The target is a DNA repair REX1-B-domain-containing protein from Mucorales.

Target sequence: MSNPVLKKLQQLQRAQETRIALYQEFEEAYQDYLKEKCPEEQYSSICKIVTEGFQEVSWEIQAIESDFRDTDRADLAQLVRRLQLAEKEKLNDASTVRIQIYTIESKKGDMDYDATVEEAKQKLQHTMAEIQEAWDDIRQEMAEQAYEE

Starting minibinder: NDEDDIKEVKKAKAILKAIIKILKIVNAFQPDNEDLQEFIDALEDIVDGDVDPDDFEEAFEDLEDFLDDLLDALDDDDKFLKRVARILKRFAKN

In silico complex, binder last:
């Protein structure tokens, strides 16, 4: 393990795996809530917990970005920055979908549920494609660094 | 070196503070769980203290052991606590 760039990219990958796991836990709790299998208080607590988790992952990845910048790899820092901007947009997109559903339950009849939710889901899918593109570039760099070991 | 140790302690302290926040949410759902309350208190003492990296490593190992015991004791139907324990284990390993 003599390649510090590769170790840092592996750290980034582990942080991203945590973020994906948080999305999975949130999605399962959300589906349970929609099916009335999860009390609202428990669902709200999961949202708070997942939000704390996303914050911690974001801070760790920001530190990785700073370390790349400090070690004269501004190209990798910019790639991490691109990932973080897309992930921030994904979090906003997912929160918008969740808020639309809560709003409908709270103020029944105030919104066109199907059209609004579908628009938010399509934006989320576009943002997820941008994240995948950033990860394809990150995986390419990891492969190049592993060859240099 | 001492600068790397300082950065490592700051990161570990931030993660442990987030874990404590999450455990306090769980404690609100289990106010009678004295083992959980004692564990939270012990973690707060570590975070509030002037401790070295070895103390944080021990705290994370203790957290993993506590979570393993909690998961072993849970019913298959306790989805909320199982989900929270899975999230906490992710942070304890990172």
């Amino acid at each position: 393990m003599s390649n510090p760039v590769l170790k840092k990219l592996q750290q980034l990958q582990r942080a991203q795996e945590t973020r994906i796991a948080l999305y999975q836990e949130f999605e399962e709790a959300y589906q349970d809530y929609l099916k009335e299998k999860c009390p609202e208080e428990q669902y709200s607590s999961i949202c708070k917990i997942v939000t704390e988790g996303f914050q911690e992952v974001s801070w760790e990845i920001q530190a990785i970005e700073s370390d790349f910048r400090d070690t004269d790899r501004a190209d990798l820092a910019q790639l991490v920055r691109r990932l973080q901007l897309a992930e921030k947009e994904k979090l906003n997109d997912a929160s918008t979908v969740r808020i639309q559903i809560y709003t409908i339950e709270s103020k029944k009849g105030d919104m066109d549920y199907d059209a609004t939710v579908e628009e938010a889901k399509q934006k989320l899918q576009h943002t997820m494609a941008e994240i995948q593109e950033a990860w394809d570039d990150i995986r390419q760099e990891m492969a190049e660094q592993a060859y240099e070991e | 070196n001492d600068e790397d140790d300082i950065k490592e302690v700051k990161k570990a302290k931030a993660i442990l503070k987030a874990i404590i926040k999450i455990l306090k949410i769980v404690n609100a759902f289990q106010p009678d769980n004295e083992d959980l309350q004692e564990f939270i208190d012990a973690l707060e003492d570590i975070v509030d203290g002037d401790v070295d990296p070895d103390d944080f490593e021990e705290a994370f190992e203790d957290l993993e052991d506590f979570l393993d015991d909690l998961l072993d004791a849970l019913d298959d139907d306790d989805k909320f606590l199982k989900r929270v324990a899975r999230i906490l284990k992710r942070f304890a390993k990172n």

All structures and binding changes described here are computational predictions, and none is confirmed by measurement.

Q: What do the edits N1->S and K11->R do to the starting binder?

A: They are predicted to improve binding, and this mutant becomes the working design. R11, in the binder's helix 1, forms the same salt bridge to target E60 as the lysine, and position 1 has no lasting target contact in either form. The contacts leave the gain unexplained.

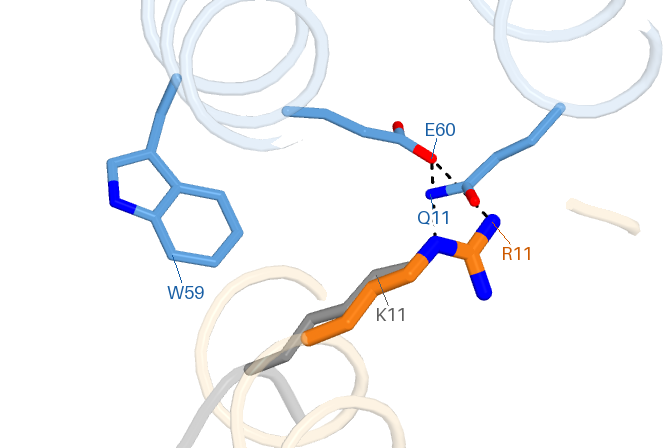
Binder K11->R near target Q11, W59 and E60, with the old side chain gray, the new one orange and target residues blue. Each close-up shows one of several predicted models, with close polar atoms joined by dashes; some don't hold up in repeat predictions, and the text doesn't count them.

Q: How does the working design respond to F29->W, R86->K and R90->N?

A: This mutant is computed to be strongly unfavorable and is dropped. In helix 1, W29 keeps the phenylalanine's contacts with target E41, Q42 and S45 and adds a hydrogen bond to S45. In helix 4, K86 touches target E25 without the former salt bridge, and N90 only grazes target T18 and A21. Binder R83 also lets go of E25, so weakened pairing with that glutamate may contribute.

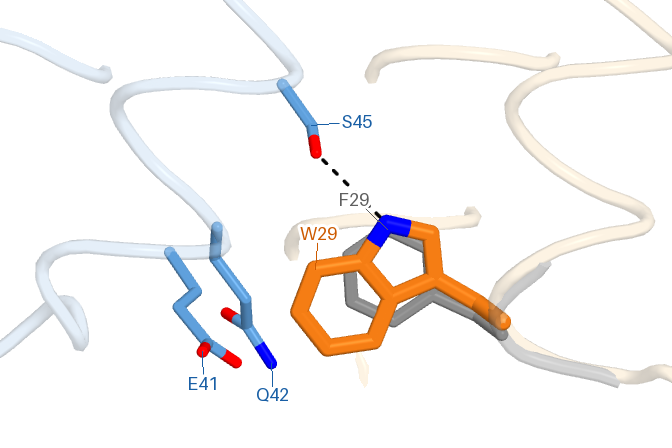
Binder F29->W beside target E41, Q42 and S45.

Q: What happens with A14->P and R86->Y?

A: The pair is predicted to impair binding severely and is discarded. No reliable bound arrangement emerges. Binder A14 normally rests against target W59, and proline may distort helix 1 there, while tyrosine lacks the charge with which R86 pairs with target E25. Either edit could be responsible.

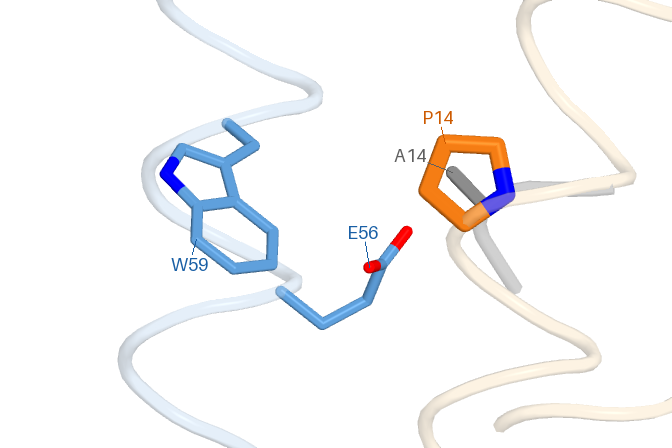
Binder A14->P near target E56 and W59.

Q: How does a mutant with A14->L, I22->M and V84->L fare?

A: It is computed to be unfavorable, so the working design stays. M22 and L84 still meet target I49 and extend to target E52 and I46, respectively. But L14 gives up the alanine's contact with target W59 and merely brushes E56, and the salt bridges from binder R11 to target E60 and binder K79 to target D32 disappear. The changed packing may shift the helices enough to separate these charges.

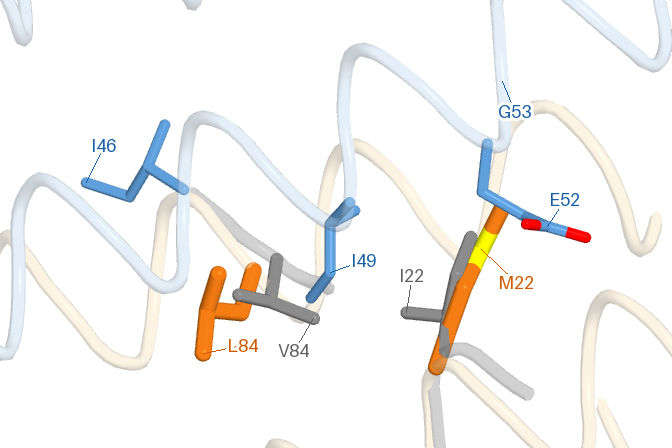
Binder I22->M and V84->L with target I46, I49, E52 and G53.

Q: What is the effect of K7->R, F80->M and R83->H?

A: Together they are predicted to impair binding greatly, and none is kept. R7 loses the lysine's salt bridge to target D67. In helix 4, M80 holds target Q42 and I46 but not S45. H83 hydrogen-bonds to target E25 and D32 in place of the arginine's salt bridges to E25 and E28. Histidine is short and mostly neutral, so it probably suits this acidic patch less well.

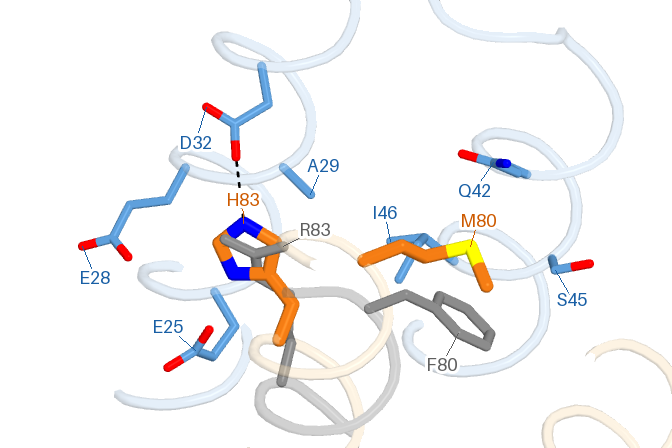
Binder R83->H and F80->M among target E25, E28, A29, D32, Q42, S45 and I46.

Q: What follows from L70->F, D78->E and R90->L?

A: The combination is computed to be favorable, and all three edits enter the working design. In helix 4, R90 leans only on target A21, whereas L90 nestles against T18, A21 and L22, a largely nonpolar surface suited to leucine. Binder positions 70, in helix 3, and 78, in a loop, make no persistent target contact. L90 is thus the likeliest source of the gain, though it is not tested alone.

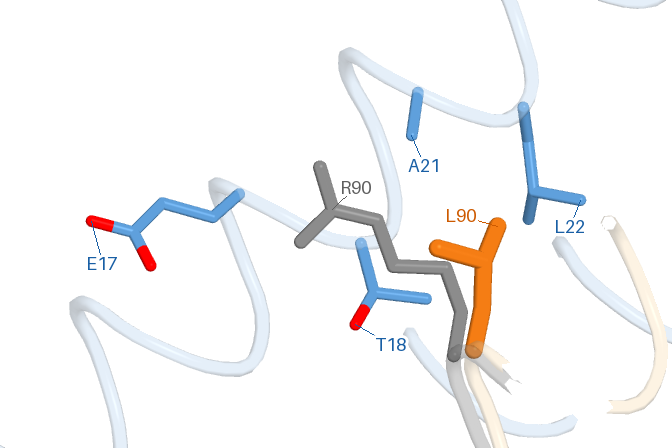
Binder R90->L beside target E17, T18, A21 and L22.

Q: What does A14->R do on its own?

A: This edit is predicted to improve binding and joins the working design. The alanine now hardly reaches target E56, but R14 lies along E56 and W59 and forms salt bridges with E56 and E60. Binder I22 also gains contact with target E52. Arginine appears to fit because its long side chain can cover the tryptophan while its charged tip reaches the glutamates.

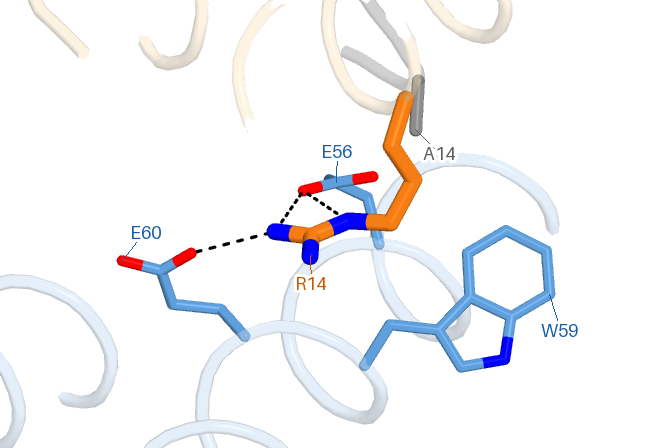
Binder A14->R with target E56, W59 and E60.

Q: How do R14->V and F80->E affect the working design?

A: They are computed to be highly unfavorable and are set aside, with no dependable complex to inspect. Valine cannot reproduce R14's salt bridges to target E56 and E60. Glutamate puts a negative charge where F80 sits against target Q42, S45 and I46, plausibly a poor match on an already acidic target.

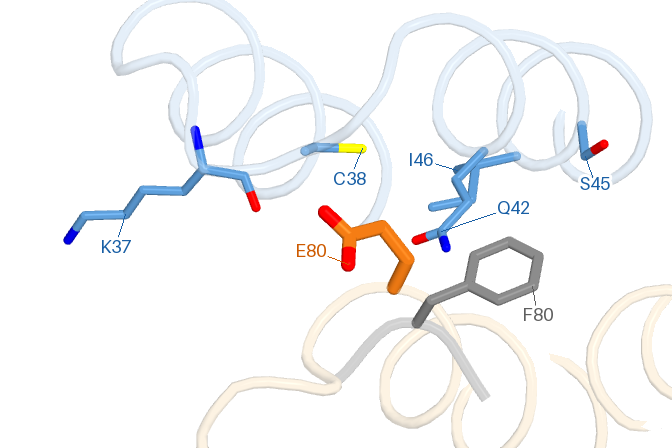
Binder F80->E near target K37, C38, Q42, S45 and I46.

Q: What comes of combining K7->P, F80->E and F91->A?

A: Binding is predicted to be badly impaired, and the mutant is rejected. Its placement on the target is too uncertain to give contacts. Proline removes the charge that pairs with target D67, and glutamate replaces the ring against target I46. Alanine strips away the helix 4 ring that spans target T18, L22, G53, E56 and V57. Any of these losses could matter.

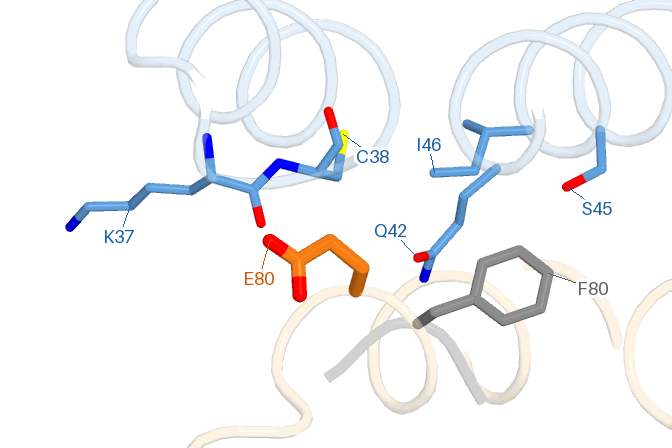
Binder F80->E shown with target K37, C38, Q42, S45 and I46.

Q: What is the result of R14->S with L90->N?

A: The result is computed to be unfavorable, leaving the working design unchanged. S14 hydrogen-bonds to target E56 but provides neither salt bridges nor contact with W59. N90 skims target T18 and A21 and misses L22. These small polar side chains seem to leave uncovered the surface that arginine and leucine occupy.

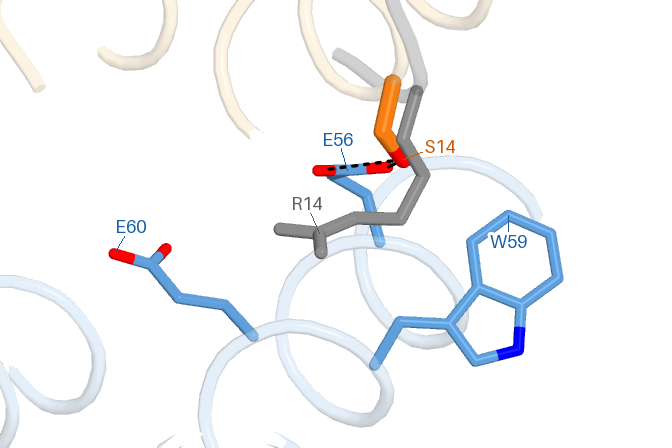
Binder R14->S facing target E56, W59 and E60.

Q: And R14->H, K21->R and L90->N?

A: This set is predicted to impair binding and is not retained. H14 touches and hydrogen-bonds to target E56 and W59, but the salt bridges to E56 and E60 are gone. Binder R21, in helix 1, preserves the lysine's salt bridge to target E52, while N90 again makes only glancing contact. Histidine's hydrogen bonds apparently cannot offset the combined loss of charge and nonpolar packing.

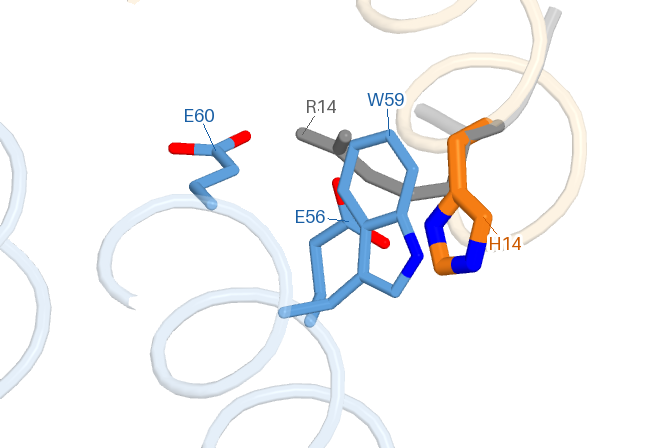
Binder R14->H next to target E56, W59 and E60.

Q: What do F80->I and I87->K do together?

A: They are computed to be very unfavorable and are abandoned. The model finds no trustworthy way to dock this mutant. Binder I87 ordinarily sits against target L22, E25 and I49, so lysine may force a charge between hydrophobic side chains despite the nearby glutamate. Isoleucine at 80 may also cover less of the target than the aromatic ring does.

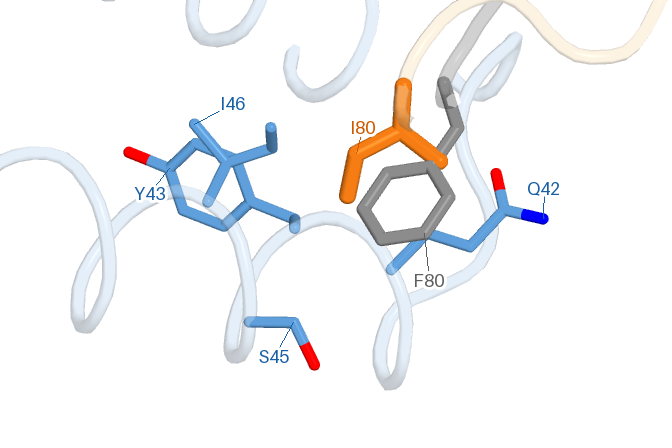
Binder F80->I, overlaid on the earlier design's pose, with target Q42, Y43, S45 and I46.

Q: How do I15->L and L90->M compare with the working design?

A: They are predicted to leave binding about the same and are not adopted. L15, in helix 1, touches target E56 as the isoleucine does, and M90 covers target T18, A21 and L22 like the leucine. Position 90 therefore seems to accept another nonpolar side chain of similar size.

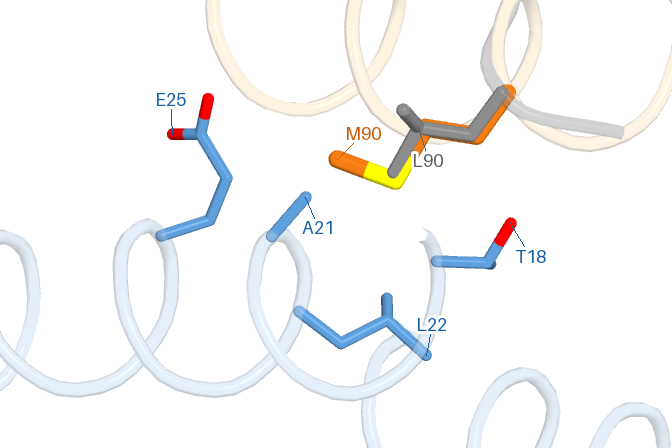
Binder L90->M beside target T18, A21, L22 and E25.

Q: What happens with R83->H, L90->I and F91->N?

A: The mutant is computed to be markedly unfavorable and is discarded. I90 keeps the leucine's contacts, but N91 scarcely meets target L22 and G53 and loses T18, E56 and V57. H83 again trades salt bridges for hydrogen bonds to target E25 and D32, and binder K7 parts from target D67. The changes at 83 and 91 are the more probable causes.

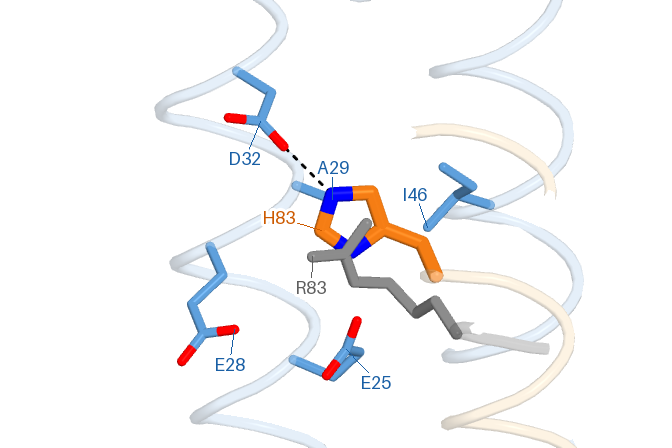
Binder R83->H among target E25, E28, A29, D32 and I46.

Q: What does R83->K do on its own?

A: Its computed effect is roughly neutral, and the working design keeps R83. Lysine retains the salt bridges to target E25 and E28, the hydrogen bond to the E25 backbone and the contacts with A29 and I46. Binder R86 also picks up a salt bridge to E28. This suggests that reach and positive charge matter at 83 more than arginine itself.

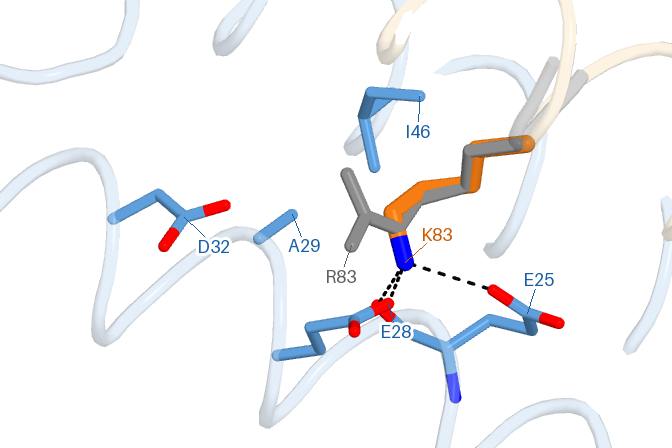
Binder R83->K with target E25, E28, A29, D32 and I46.

Q: How does the binder fare with F29->H, F80->I and R83->Q?

A: These edits are predicted to impair binding and are left out. H29 hydrogen-bonds to target S45 but no longer lies across E41, Q42 and S45. I80 touches target C38 and Q42, leaving S45 and I46. Q83 hydrogen-bonds to target E25 without forming salt bridges. Binder K79 and R86 now pair with target E28, which apparently does not compensate for the lost rings and charge.

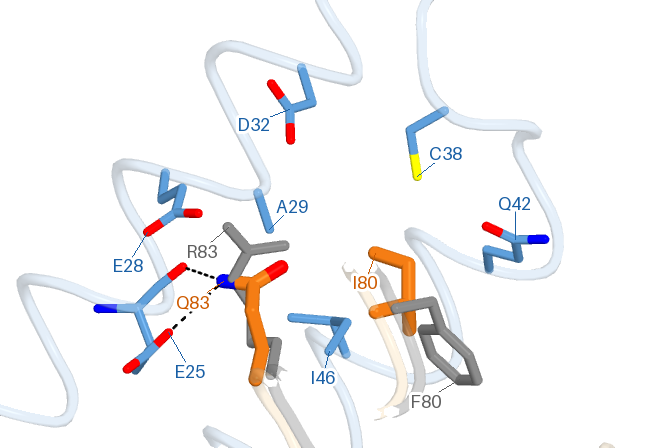
Binder R83->Q and F80->I near target E25, E28, A29, D32, C38, Q42 and I46.

Q: What is the effect of R11->K and R14->K?

A: The pair is computed to be strongly unfavorable, and both arginines stay. K11 still forms a salt bridge to target E60, and K14 keeps E56 and W59, but no longer pairs with E60. Binder I15, I22 and L90 lose contact with target E56, E52 and T18, respectively. Arginine's broad tip may span the glutamates better, though these modest shifts only partly explain so large a drop.

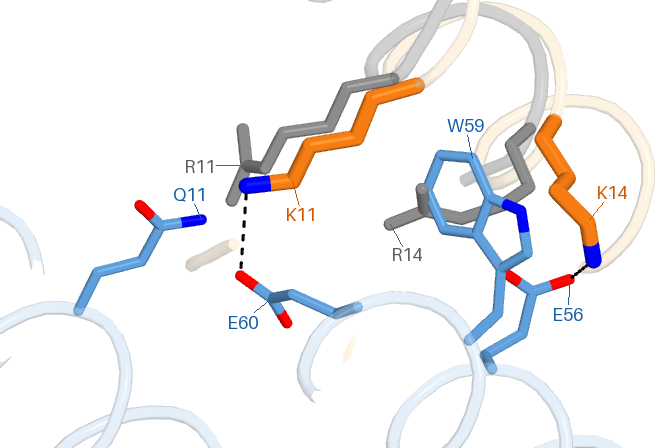
Binder R14->K and R11->K with target Q11, E56, W59 and E60.

The best design overall carries N1->S, K11->R, A14->R, L70->F, D78->E and R90->L. It is predicted to bind far better than the starting binder, with a confidently modelled interface.

Final sequence: SDEDDIKEVKRAKRILKAIIKILKIVNAFQPDNEDLQEFIDALEDIVDGDVDPDDFEEAFEDLEDFLDDFLDALDDDEKFLKRVARILKLFAKN

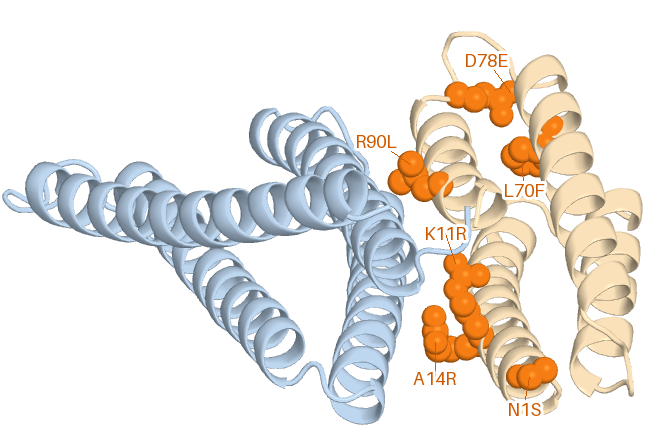
The whole final complex, with the target pale blue, the binder pale orange and side chains that differ from the start as orange spheres.

For this target, the predictions favor a hydrophobic center bordered by positive charges, presented by binder helices 1 and 4. Binder I22, I25, V84 and I87 gather around target I49, while F29 and F80 cover the surface around target Q42 and S45. Binder F91 spans target L22, G53 and V57, and position 90 suits leucine or methionine against target T18, A21 and L22.

At the edges, the predictions favor arginine at binder 11 and especially 14, facing target E56, W59 and E60, and either arginine or lysine at 83, facing target E25 and E28. Binder K7, K21, K79 and R86 pair with target D67, E52, D32 and E25, respectively.

The predictions disfavor neutral replacements for R14 or R83, lysine at both 11 and 14, charges at 80 or 87, asparagine at 90, replacement of the phenylalanines at 29, 80 and 91, and proline in helix 1. These warnings come from combined edits, so each position's share remains uncertain.